The target is an HPr family phosphocarrier protein from Eubacterium ventriosum, and the binder is a 77-residue minibinder that lies against a mostly helical patch of it.

Target sequence: MKFNRQIIRTKSCVLIIMGGIEMKRQEITVKAKQGIHATPAIVLVNQARSYKSDIKLYKGSNGIDMKNVLRVLGLAVRCDDIVVVEAEGEDEELAVEQLIEAISNMK

Starting binder: SKEVRADINDTIRLIEIAVDDLPEISPAAKRKFKEAQRGPLTDRVIEEVVGMVENPVLRRLVRELLEELQRLKRAAQ

Predicted starting complex, target first:
């Protein structure tokens, strides 16, 4: 069980307490030339589904279930877009860390 | 190869999960998706399945996924 708290001071990691459940989120600029098109979307979604946490991908205020490939494609993430990975669950920290790394390594 | 076959199976699974989760896609279209993945995924089959999706944004996204699956299957030949 995760403790409820709000962390204000960390630059790369903001813990927002909503309804008493801790969430992990991290921002990244997408540098893949074709953005998140079908090929990387399938890879990212398959990886997201390996985690037990609920995971959302945001572009602006538009957040979607990162475990659904049609919803990820529907964000239409392009090169230089800023996205946020947000996870809530027992493996939320690992999920965000690994998914951010996966996005950062997209060509 | 064995890795390309695993990618195909993963892609089929992800498409089915995503399609099943979207109420905008009719049950008939969902069944057609499952049938289409059993055999050769030709351009004609893709257009037949995509044509069952009324929402134009979803139609384009579904086509993109089926074309990726088609590319994976061709790479396995």
């Amino acid at each position: 069980m995760k403790f409820n708290r709000q962390i204000i001071r960390t630059k790369s990691c903001v813990l927002i307490i909503m309804g008493g459940i801790e969430m992990k989120r991290q921002e990244i600029t997408v540098k893949a030339k074709q953005g998140i098109h079908a090929t990387p979307a399938i890879v990212l979604v398959n990886q997201a589904r390996s985690y037990k946490s609920d995971i959302k991908l945001y572009k602006g205020s538009n957040g979607i279930d990162m475990k659904n490939v049609l919803r990820v494609l529907g964000l239409a993430v392009r090169c230089d877009d800023i996205v946020v990975v947000e996870a809530e669950g027992e493996d939320e920290e690992l999920a965000v860390e690994q998914l951010i790394e996966a996005i950062s390594n997209m060509k | 190869s064995k890795e390309v076959r695993a990618d195909i199976n993963d892609t089929i699974r992800l498409i089915e999960i995503a399609v099943d989760d979207l109420p905008e896609i009719s049950p008939a279209a969902k069944r057609k998706f499952k049938e289409a993945q059993r055999g050769p995924l030709t351009d004609r089959v893709i257009e037949e399945v995509v044509g069952m999706v009324e929402n134009p944004v979803l139609r384009r996204l579904v086509r993109e996924l089926l074309e990726e699956l088609q590319r994976l299957k061709r790479a396995a030949q």

On the target, the site has a hydrophobic centre made of I42, V45, V69, L70 and L73. Around it lie H37, A38, T39, N46, D65, N68 and G74, along with the positively charged R49 and R71. The binder meets this surface mainly with helices 1 and 4.

Each design carries one replacement in the binder and is compared with its parent, the best design so far. All structures and changes in binding are predictions, with no measurement behind them.

The first design is E64F, in helix 4, where the glutamate rests against target A38 and hydrogen-bonds to its backbone. The replacement is expected to hurt badly. No reliable bound arrangement emerges, so there are no new contacts to read. A large, rigid ring may fit poorly at this edge of the site.

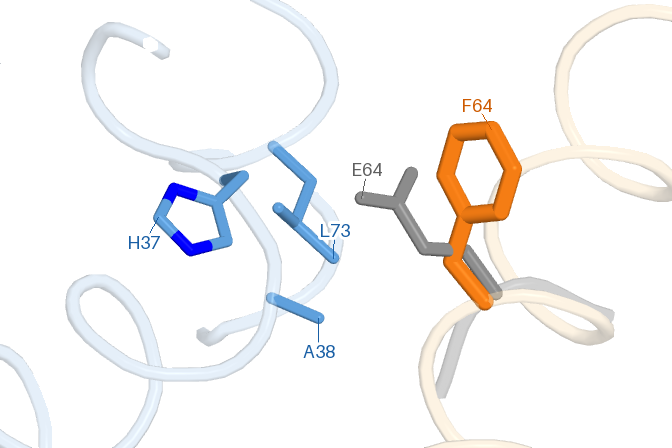
E64F beside target H37, A38 and L73, with the old side chain gray, the new one orange and target residues blue. Here and below, any dashes link polar atoms that lie close in one sampled model; some don't hold up in repeat predictions, and the text doesn't count them.

R63K changes the neighbouring arginine, which has no lasting contact with the target. This is expected to help, and the design becomes the parent. The lysine does not engage the target either, so the contacts leave the gain unexplained.

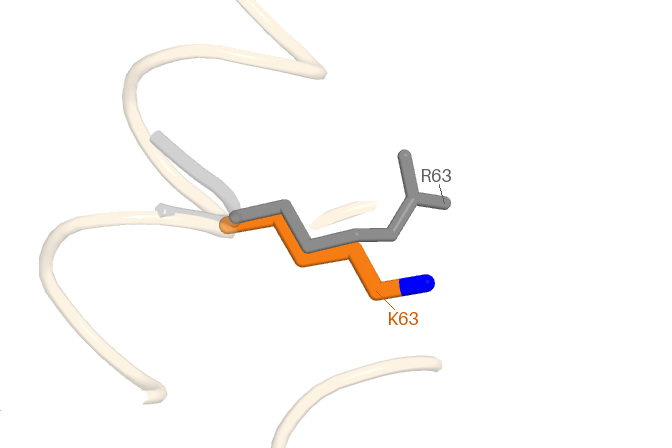
R63K, with no target residue near enough to draw.

L65R replaces a helix 4 leucine seated among target I42, V69, L70 and L73. The prediction is that it hurts severely. The binder no longer docks convincingly, probably because it loses a close hydrophobic fit and would have to bury a charge among nonpolar groups.

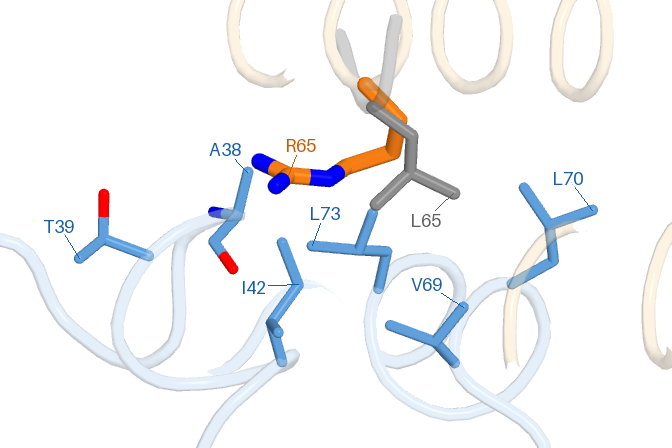
L65R laid onto the parent's pose, with target A38, T39, I42, V69, L70 and L73.

One turn earlier, L61A shortens a leucine that lies against target L73. It is expected to help greatly and joins K63 in the parent. The alanine still touches L73, while contacts shift elsewhere. The backbone of binder A18 now hydrogen-bonds to target N68, and binder L22 reaches target R71. Binder D21 gives up its bond to N68 and sits near the like-charged target D65, and binder E68 leaves target I42. The smaller side chain plausibly lets the whole binder settle into a better position.

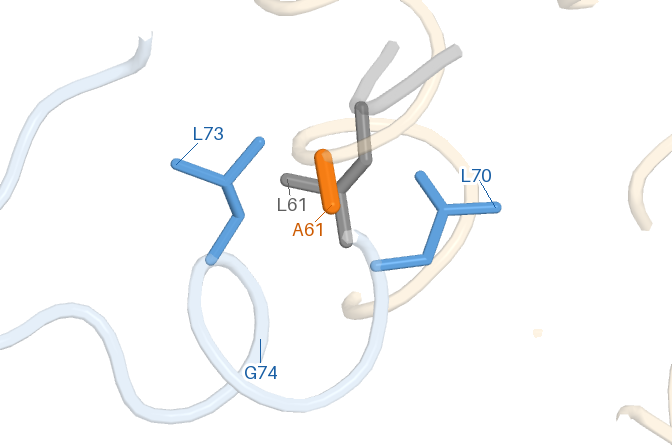
L61A with target L70, L73 and G74.

L65K returns to the leucine surrounded by target I42, V69, L70 and L73. Lysine is expected to hurt a great deal. As with arginine, no dependable complex is modelled, which suggests that a flexible, charged chain cannot stand in for leucine in this hollow.

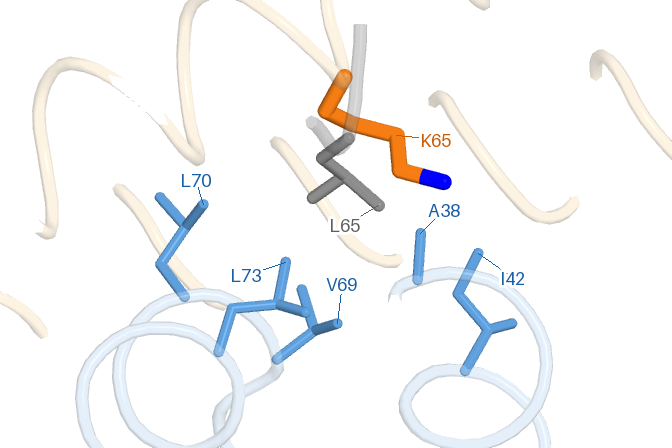
L65K with target A38, I42, V69, L70 and L73.

In helix 3, V50T alters a valine with no persistent target contact. Predicted binding is about the same, and the parent stays. Threonine is similar in shape and also makes no regular contact, so the interface probably feels little difference.

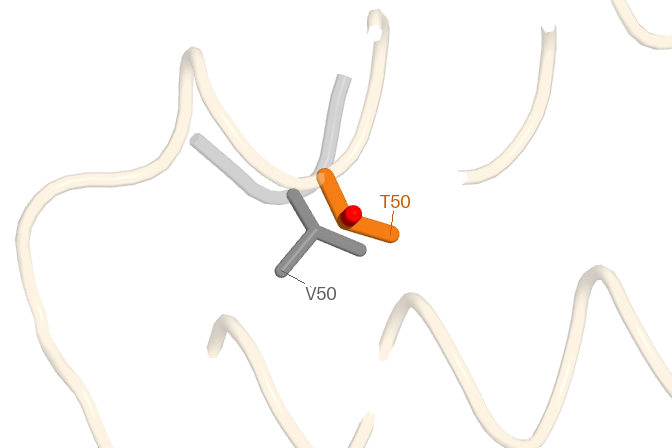
V50T, with no target residue within drawing range.

E64L replaces the glutamate that, in the present parent, leans on target H37 and A38. It is expected neither to help nor to hurt, and is not kept. The leucine only grazes target A38 and L73, while binder A61 gains contact with target L70. Glutamate thus seems dispensable, and the trouble with phenylalanine more likely lies in size or shape, although that design has a different parent.

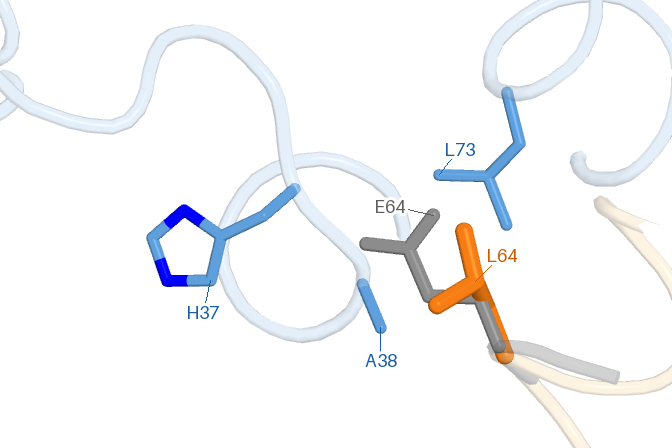
E64L with target H37, A38 and L73.

K2S changes a lysine at the start of helix 1 that has no stable partner on the target. No appreciable effect on binding is expected, so the lysine remains. Serine finds no partner either, as suits a position outside the interface.

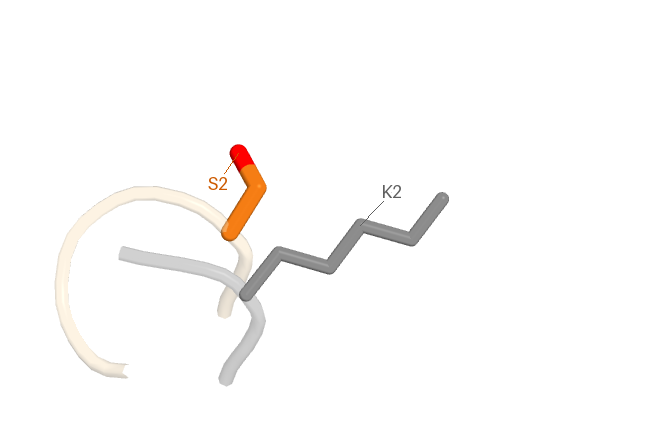
K2S, with no target residue close enough to show.

Further along helix 1, D10L replaces an aspartate that just brushes target N46. The replacement is expected to help and is carried forward. The leucine lies against target I42 and N46, while binder L14 trades N46 for target V69. The likely benefit is wider hydrophobic coverage: leucine can shield I42 from water, whereas aspartate prefers to stay solvated.

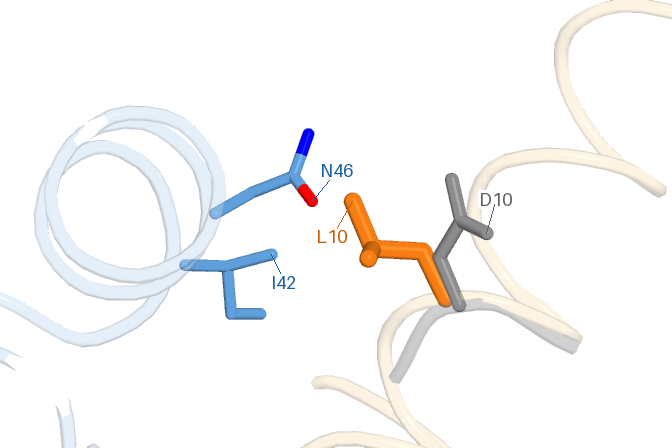
D10L with target I42 and N46.

E24Y falls in the loop after helix 1, where the glutamate forms a salt bridge with target R71. It is expected to hurt, and the parent is unchanged. The tyrosine keeps no hold on the target, and binder E64 stops resting on target A38. Loss of the charge pair is the simplest interpretation.

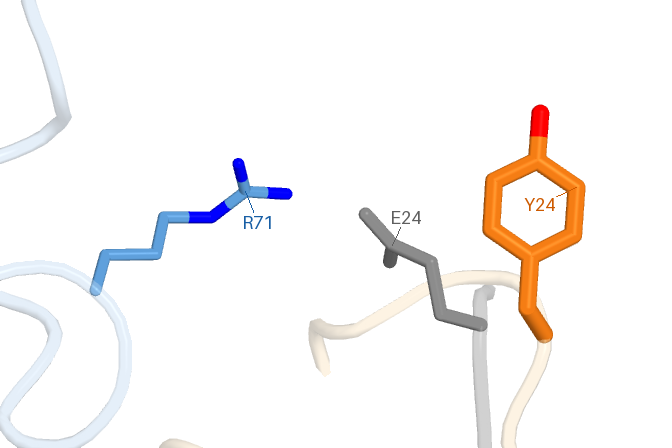
E24Y with target R71.

E68T shortens a helix 4 glutamate that touches target A38 and hydrogen-bonds to target T39. Expected binding stays level, and the glutamate is retained. Threonine preserves the A38 contact without the hydrogen bond. That bond may be worth little because water competes for polar groups at the rim of an interface.

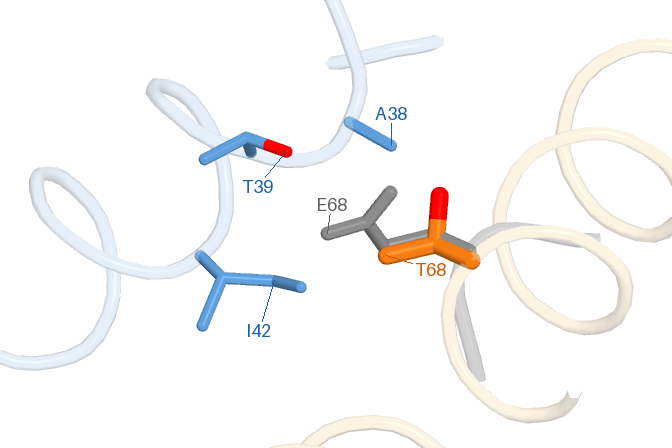
E68T with target A38, T39 and I42.

I15G removes a helix 1 side chain that only skims target V69. This design is expected to help, and it becomes the parent. The glycine also just skims V69, while binder A61 gains contact with target L70. Glycine usually destabilizes a helix, so the reason is uncertain, but removing bulk may allow a small, favourable shift in seating.

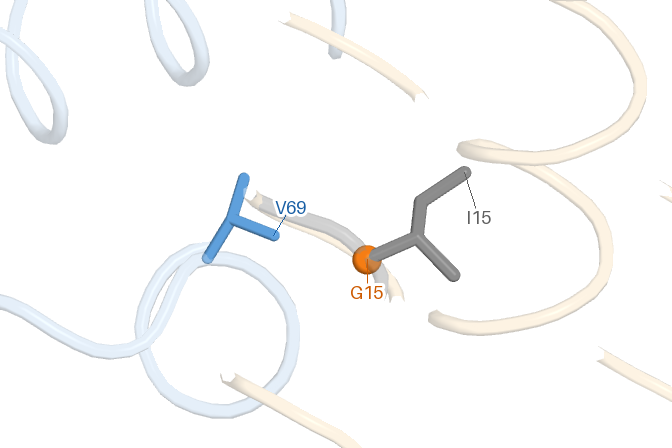
I15G with target V69.

A18L enlarges the helix 1 alanine that sits against target L70 and bonds through its backbone to target N68. It is expected to hurt sharply. No trustworthy docking is found, perhaps because the helix passes too close to the target here to leave room for leucine.

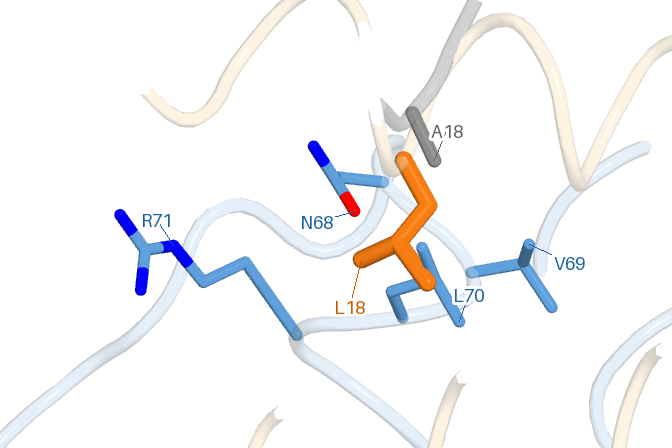
A18L laid onto the parent's pose, with target N68, V69, L70 and R71.

R13K changes a helix 1 arginine lying near the like-charged target R49. The predicted effect is negligible, and the parent stands. Lysine makes no sustained target contact. It retains the positive charge, so any relief from repulsion may be small.

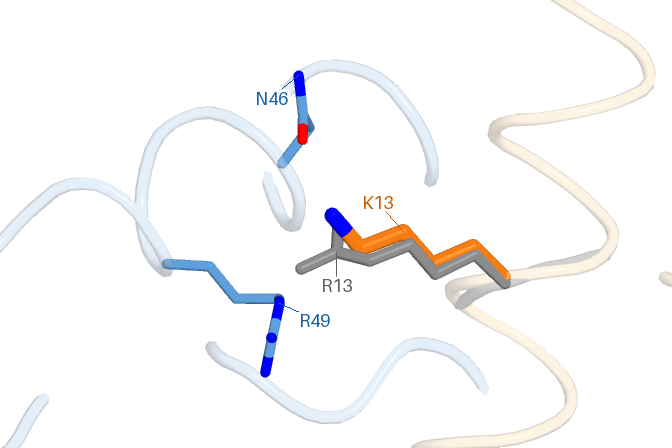
R13K with target N46 and R49.

One turn along, I17E replaces an isoleucine that rests against target R49. Binding is expected to be much as before, so the isoleucine stays. The glutamate forms a salt bridge with R49, which binder L14 now touches too. The new attraction may only just repay the lost isoleucine packing and the cost of drawing charges away from water.

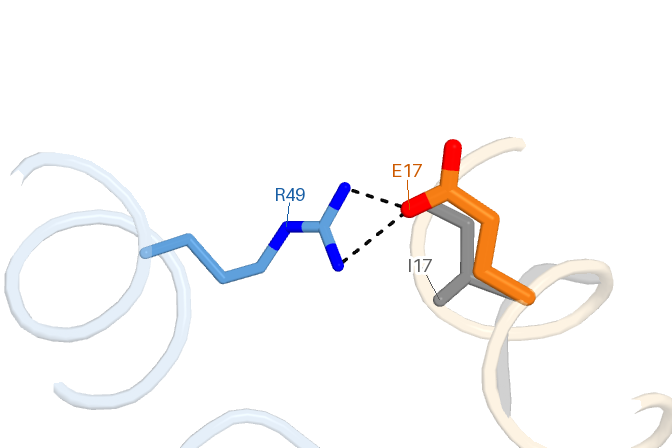
I17E with target R49.

L65A trims the leucine held among target I42, V69, L70 and L73. This is expected to hurt heavily. Alanine scarcely reaches L70 and L73, and binder A18 loses its backbone bond to target N68. Because alanine adds no charge, the result suggests that position 65 must fill the hollow as well as be nonpolar.

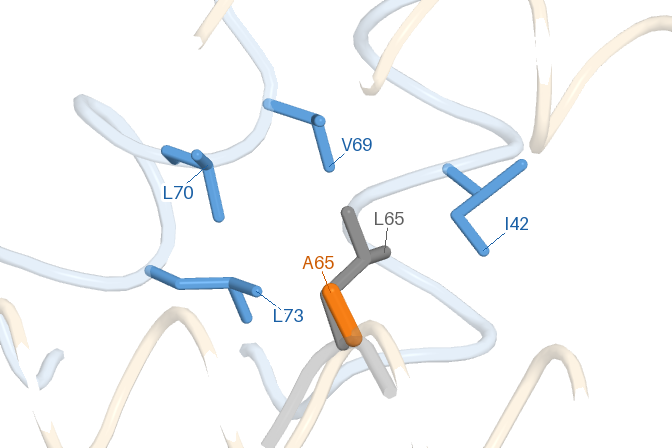
L65A with target I42, V69, L70 and L73.

A18M lengthens the alanine that touches target L70 and hydrogen-bonds through its backbone to target N68. Methionine is expected to hurt greatly. It keeps the backbone bond and spreads over target V45, R49, K67, N68 and V69, but leaves L70, which binder V19 now touches. Binder L14 loses target V69. As with leucine here, the bulk probably disturbs the seating of the helix, so a side chain can touch more and still fit worse.

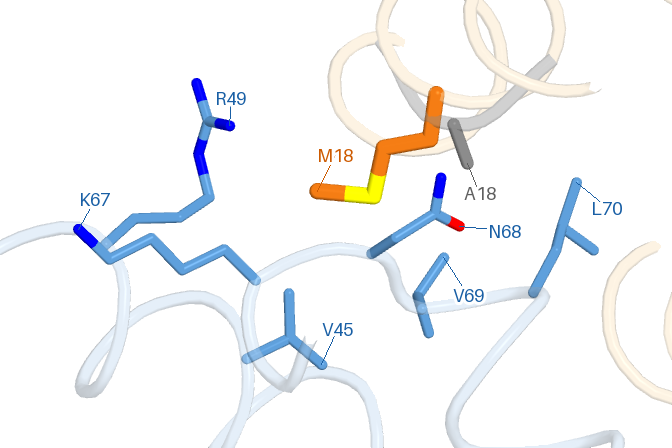
A18M with target V45, R49, K67, N68, V69 and L70.

The best design overall carries R63K, L61A, D10L and I15G. It is predicted to bind far better than the start, and its interface is modelled with confidence.

Final binder: SKEVRADINLTIRLGEIAVDDLPEISPAAKRKFKEAQRGPLTDRVIEEVVGMVENPVLRRAVKELLEELQRLKRAAQ

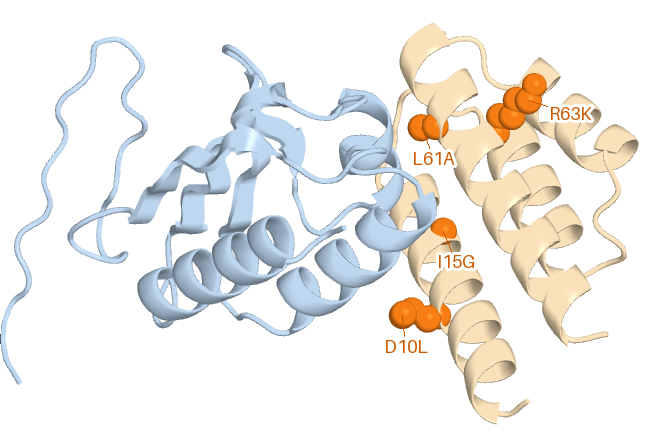
The final complex, with the target pale blue, the binder pale orange and the side chains that differ from the start as orange spheres.

The predictions favour a binder that covers the target's hydrophobic centre with side chains of well-matched size. Binder L65 fills the hollow among target I42, V69, L70 and L73. Binder L10 and L14 cover the area around target I42 and N46, while binder L22 and V62 rest on target L70, though positions 14, 22 and 62 are not varied here. Small residues are favoured alongside these: alanine at binder positions 18 and 61, and glycine at 15. The backbone of binder A18 also bonds to target N68.

At the rim, the predictions favour keeping binder E24 opposite target R71, and they prefer lysine at binder position 63 for no visible reason. Binder positions 13, 17 and 68 tolerate the replacements tried, and 64 accepts glutamate or leucine. The changes to avoid, on these predictions, are a positive charge or a much smaller side chain at 65, bulk at 18, phenylalanine at 64 and tyrosine at 24.